# Antibody substitutions against a NUDIX domain-containing protein

The target was a NUDIX domain-containing protein from Halobacteria.

Target sequence: METTRHFTATVYVVHDGAVALHRHDRLDMWLAPGGHLDRDELPREAARREVREETGLDVTLLKPETSVEAVAGRELPPAEHVMLFDIDVYPNGEVGHQHVDFVYFGEAEDRDIDPAGDEADADEWEWFAPDGLRSFDELTTEVETLGVEAIAAVERRSA

Starting antibody Fv, numbered sequentially along each chain: VH: QVQLQQPGAELVKPGASVKLSCKASGYIFTRSWINWVKQRPGQGLEWIGNILPRRGKIHYNEKFKNKATLTVDTSSSTAYMQLSSLTSDDSAVYYCANEFFTIRYWGQGTLVTVSA VL: DIVMTQAAPSVPVTPGESVSISCRSSKSLKNRTMGNGLYWFLQRPGQSPQLLIYREEIRFSGVPDRFSGSGSGTAFTLRISRVEAEDVGVYYCLQGGSRTDTFGAGTKLELK

All structures and effects described here were computed, not measured in experiments.

## Light-chain N31D + R99H

N31D + R99H left predicted affinity about unchanged, so the starting design remained the parent. Light-chain Asp31 hydrogen-bonded to target His24, where asparagine had made no steady contact. Light-chain His99 replaced arginine's salt bridge to target Asp25 with a hydrogen bond. Gain and loss may have cancelled.

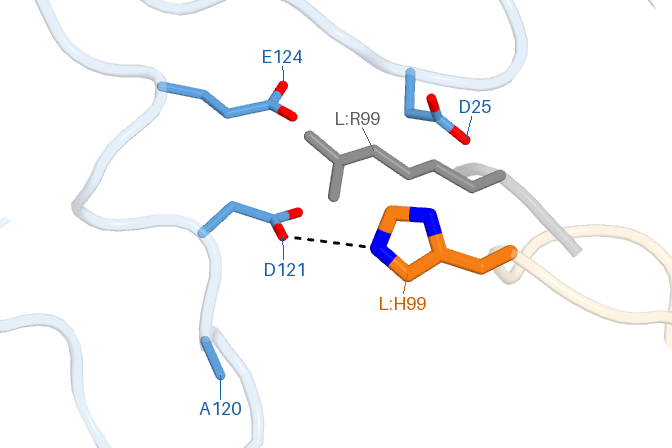
Light-chain R99H near target Asp25, with the old side chain gray, the new one orange and target residues blue. The close-ups each come from a single predicted structure, whose polar contacts are dashed; the text counts only contacts that most of the models share.

## Light-chain R32H + T33F + G96T + R99Y

This candidate was predicted to bind better and became the parent. In CDR-L1, Arg32 had rested against target Gly35; His32 hydrogen-bonded to target His36, Glu50 and Glu119 and lay against Glu53 and Glu54. Light-chain Phe33 found a hydrophobic partner in target Leu31. Light-chain Thr96 only grazed target Arg26, and light-chain Tyr99 gave up the Asp25 salt bridge. The CDR-L1 contacts were the likeliest source of the gain, though neither was tested alone.

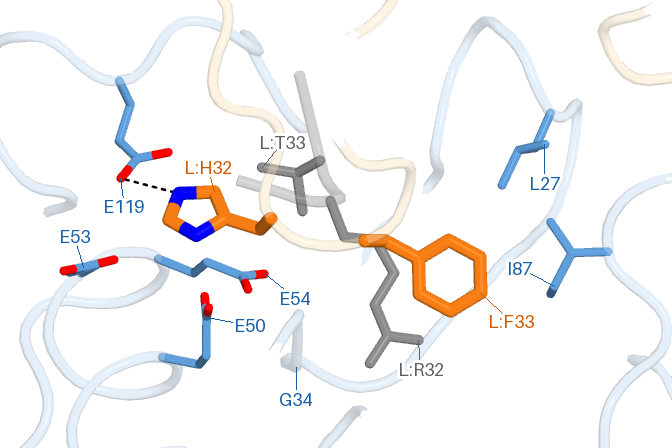
Light-chain R32H + T33F with target Leu27, Glu50, Glu53, Glu54 and Glu119.

## Heavy-chain F100N + F101R

Predicted affinity increased with F100N + F101R, and both were kept. These CDR-H3 phenylalanines had covered the target from Asp88 to Pro91. Heavy-chain Asn100 made little contact, but heavy-chain Arg101 lay along target Leu27 and hydrogen-bonded to the backbone of Asp86 and Ile87. Arginine's reach and hydrogen-bond donors may have outweighed the lost aromatic contact.

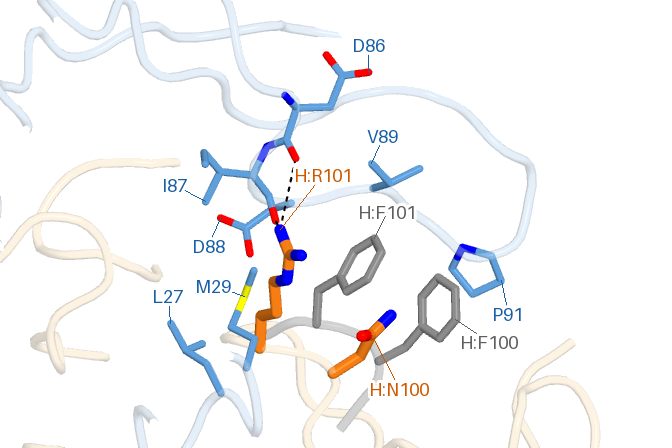
Heavy-chain F100N + F101R with target Leu27, Asp86, Ile87 and Asp88.

## Heavy-chain G26Y + light-chain G97F

G26Y + G97F ranked worse and was discarded. Neither new ring engaged the target steadily. The backbone hydrogen bond from light-chain Gly97 to target Arg26 passed to light-chain Ser98, and light-chain His32 lost a bond to target Glu54. Replacing flexible glycines may have disturbed the loops.

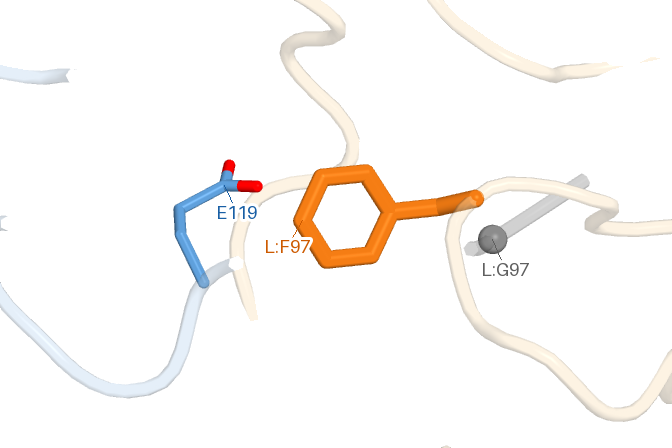
Light-chain G97F with target Glu119.

## Heavy-chain E99R + light-chain F33A

This pair was predicted to be severely damaging and was dropped. No reliable binding arrangement emerged, so any explanation rested on the parent. There, heavy-chain Glu99 formed a salt bridge with target Arg26, which an arginine would probably repel. Light-chain Phe33 lay against target Gly34, and alanine would fill much less of that space.

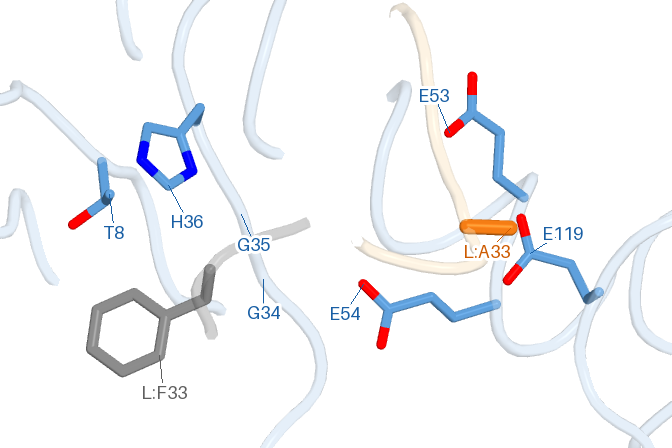
Light-chain F33A, laid onto the parent's pose, near target Gly34, Gly35 and His36.

## Heavy-chain L52N + R104K

Predicted affinity decreased with L52N + R104K, and the parent stayed. Heavy-chain Asn52 exchanged leucine's close packing against target Asp28 for a hydrogen bond. Heavy-chain Lys104 formed a salt bridge with target Asp88, whereas arginine had sat near the like-charged Arg26. These looked favorable, but packing elsewhere against target Tyr90 and His97 was lost and may have mattered more.

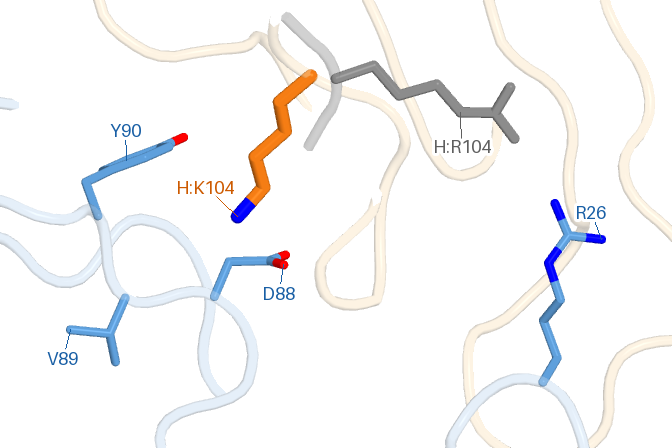
Heavy-chain R104K with target Arg26, Asp88 and Tyr90.

## Heavy-chain R101K + light-chain R59T + F60L + Y99E

This candidate was predicted to bind far worse and was rejected. Heavy-chain Lys101 kept the bond to target Ile87 but lost Asp86 and Leu27. Light-chain Thr59 gave up a salt bridge to target Glu2, while light-chain Leu60 still met Tyr90. Light-chain Glu99 lost the contacts that tyrosine had made with target Asp121 and Ala122 in the parent's model, perhaps repelled by that acidic region. No single loss could be blamed.

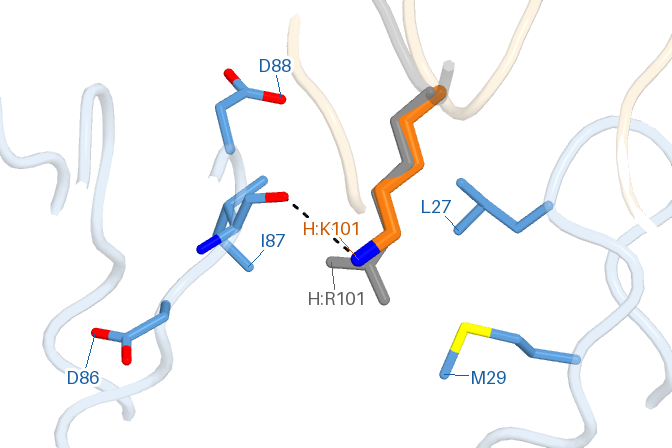
Heavy-chain R101K with target Leu27, Asp86 and Ile87.

## Heavy-chain E99Q + light-chain K30R

E99Q + K30R ranked below the parent and was not retained. Heavy-chain Gln99 reduced the salt bridge with target Arg26 to a hydrogen bond. Light-chain Arg30 left lysine's partner, target Glu119, for Asp38, Glu50 and Glu53, but approached the positive Arg49. Light-chain His32 also lost its bond to target His36. The new salt bridges apparently did not compensate.

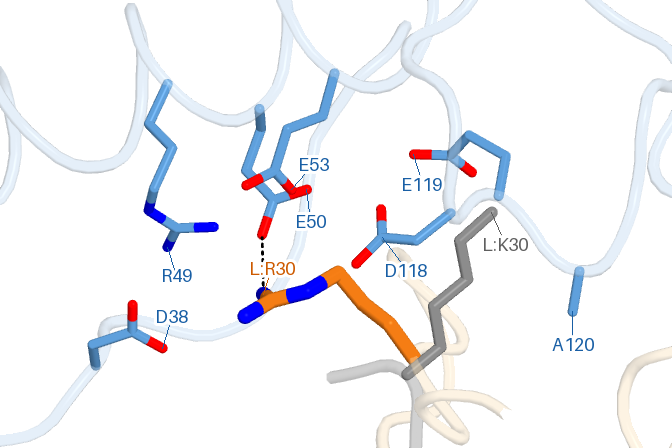
Light-chain K30R with target Asp38, Arg49, Glu50, Glu53 and Glu119.

## Heavy-chain W33Y + N50L + H59G + light-chain F60S

These substitutions were predicted to be tolerated, without displacing the parent. Heavy-chain Tyr33 preserved tryptophan's contacts with target Arg26 and added a backbone bond to Asp25, while heavy-chain Leu50 pressed against Arg26. Conversely, heavy-chain Gly59 lost histidine's bond to target Asp25, and light-chain Ser60 hardly reached Tyr90. The effects plausibly balanced.

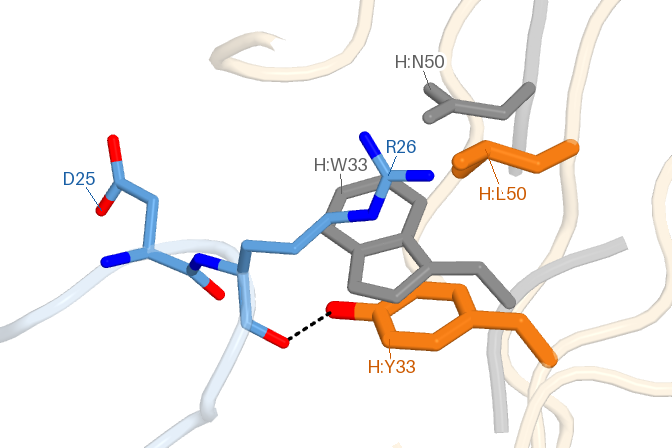
Heavy-chain W33Y + N50L with target Asp25 and Arg26.

## Light-chain N31D + G37T

N31D + G37T was predicted to be advantageous and gave the next parent. Light-chain Asn31 had only brushed target His36; Asp31 hydrogen-bonded to His24. Light-chain position 37 made no steady contact either way, but light-chain Phe33 gained target Ile87, suggesting a subtle loop adjustment. N31D had brought no net gain alongside R99H in the starting design, so its value may have depended on context.

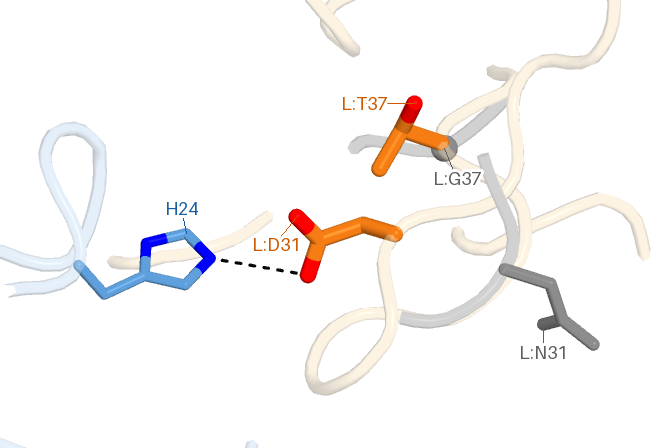
Light-chain N31D + G37T with target His24, the old binder laid onto the new pose.

## Heavy-chain R104Q + light-chain M34L

This candidate ranked better, and both substitutions were carried forward. Neutral heavy-chain Gln104 removed a positive charge near target Arg26 and only skimmed Tyr90 and Pro91. Light-chain Leu34 maintained methionine's hydrophobic contact with target Leu27. Relief of repulsion was a plausible cause, although unproven, and neighboring CDR-H3 residues lost contacts with target Asp88 and Tyr90.

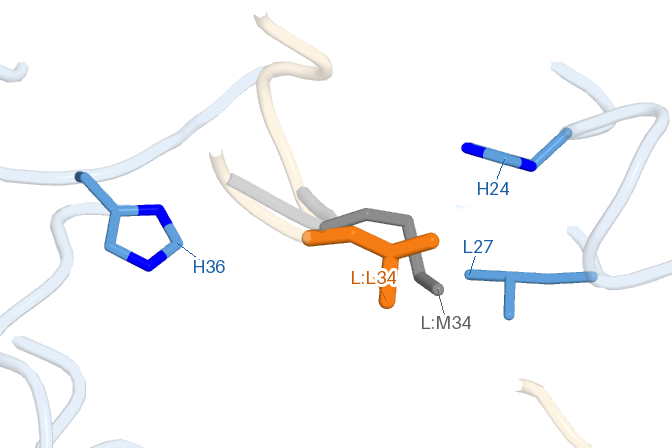
Light-chain M34L with target His24, Leu27 and His36.

## Heavy-chain L52V + light-chain S28D

L52V + S28D was predicted to bind worse and was set aside. The shorter heavy-chain Val52 no longer reached target Asp28, and light-chain Tyr99 slipped off target Asp25. Light-chain position 28 made no steady contact before or after. Both replacements of heavy-chain Leu52 had now accompanied a decline, suggesting that its shape mattered, though neither was isolated.

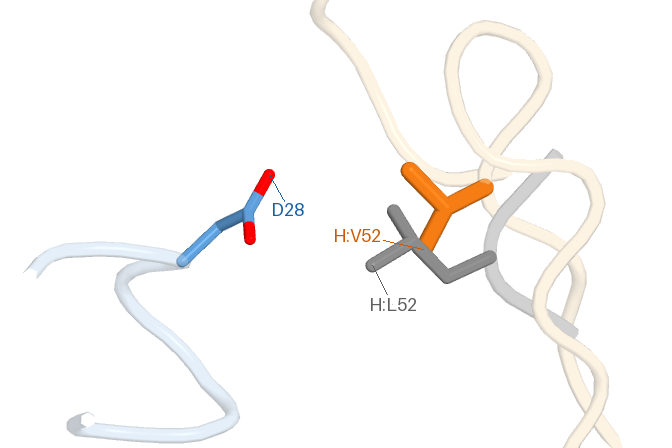
Heavy-chain L52V with target Asp28.

## Heavy-chain H59R + Y105F

Predicted affinity held about level with H59R + Y105F, leaving the parent in place. Heavy-chain Arg59 traded the hydrogen bond to target Asp25 for contact with Arg26, despite their like charges. Heavy-chain Phe105 lay against target Pro91 as tyrosine had, so the hydroxyl seemed dispensable.

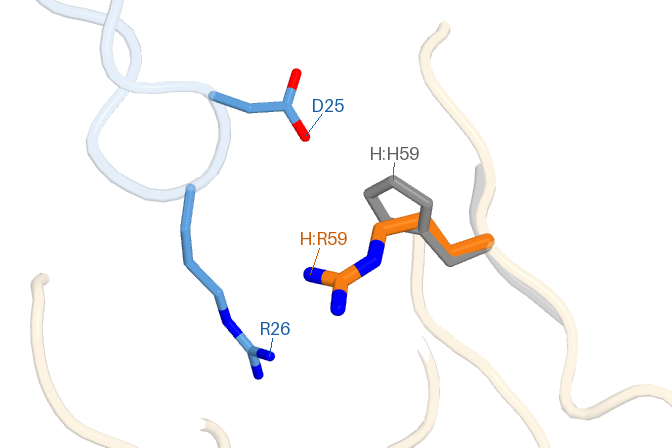
Heavy-chain H59R with target Asp25 and Arg26.

## Heavy-chain R54Y + R55K + T102H + Y105I

This candidate ranked about the same as the parent and was not adopted. Heavy-chain Tyr54 replaced a salt bridge to target Asp28 with a hydrogen bond and packing. Heavy-chain Lys55 preserved the salt bridges to target Asp28 and Glu138 but neared Arg23. Heavy-chain His102 engaged target Asp88 and Tyr90, perhaps offsetting the loss of Pro91 by heavy-chain Ile105.

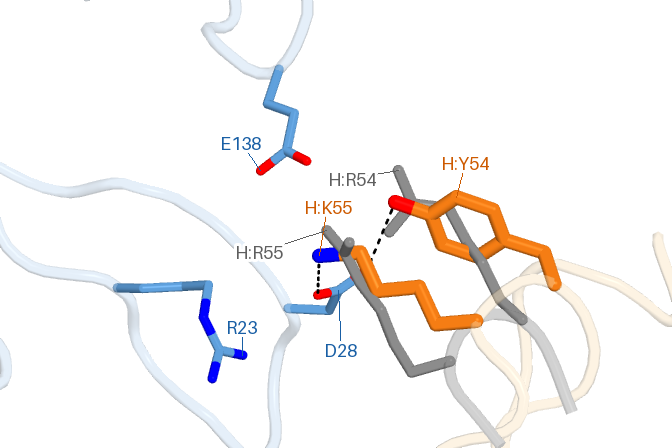
Heavy-chain R54Y + R55K with target Arg23, Asp28 and Glu138.

## The final design and the target's preferences

The best design carried heavy-chain F100N + F101R + R104Q and light-chain N31D + R32H + T33F + M34L + G37T + G96T + R99Y. It was predicted to bind far better than the start, with a confidently modelled interface.

Final sequence: VH: QVQLQQPGAELVKPGASVKLSCKASGYIFTRSWINWVKQRPGQGLEWIGNILPRRGKIHYNEKFKNKATLTVDTSSSTAYMQLSSLTSDDSAVYYCANENRTIQYWGQGTLVTVSA VL: DIVMTQAAPSVPVTPGESVSISCRSSKSLKDHFLGNTLYWFLQRPGQSPQLLIYREEIRFSGVPDRFSGSGSGTAFTLRISRVEAEDVGVYYCLQTGSYTDTFGAGTKLELK

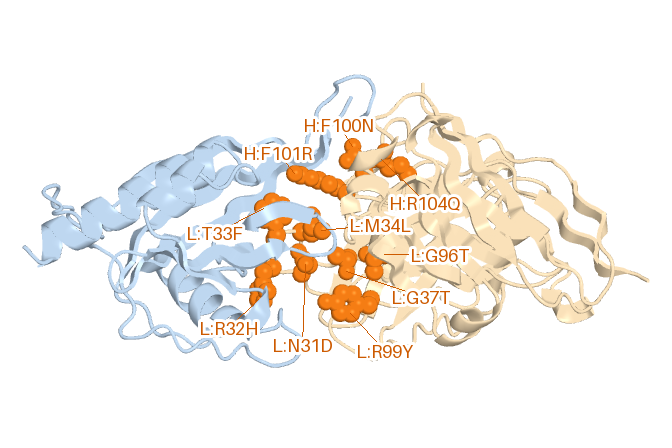
The final complex, with the target pale blue, the binder pale orange and side chains differing from the start as orange spheres.

Because substitutions came in groups, individual preferences remained inferences. Around target Arg26, the predictions favored acidic partners (heavy-chain Glu99 and light-chain Asp101), an aromatic ring at heavy-chain 33 and a neutral residue at heavy-chain 104. At target Asp28, they favored heavy-chain Leu52 beside a positive charge at heavy-chain 55.

In CDR-L1, they favored Asp31 facing target His24, His32 hydrogen-bonding among the target's glutamates, and hydrophobic Phe33 and Leu34 against target Leu27. They also favored heavy-chain Arg101 reaching the target backbone at Ile87. Heavy-chain positions 54, 59 and 105 appeared more permissive.

The predictions argued against removing or reversing the charge of heavy-chain Glu99, replacing heavy-chain Leu52 or Arg101, shrinking light-chain Phe33, putting an acid at light-chain 99, and placing bulky rings at heavy-chain Gly26 and light-chain Gly97.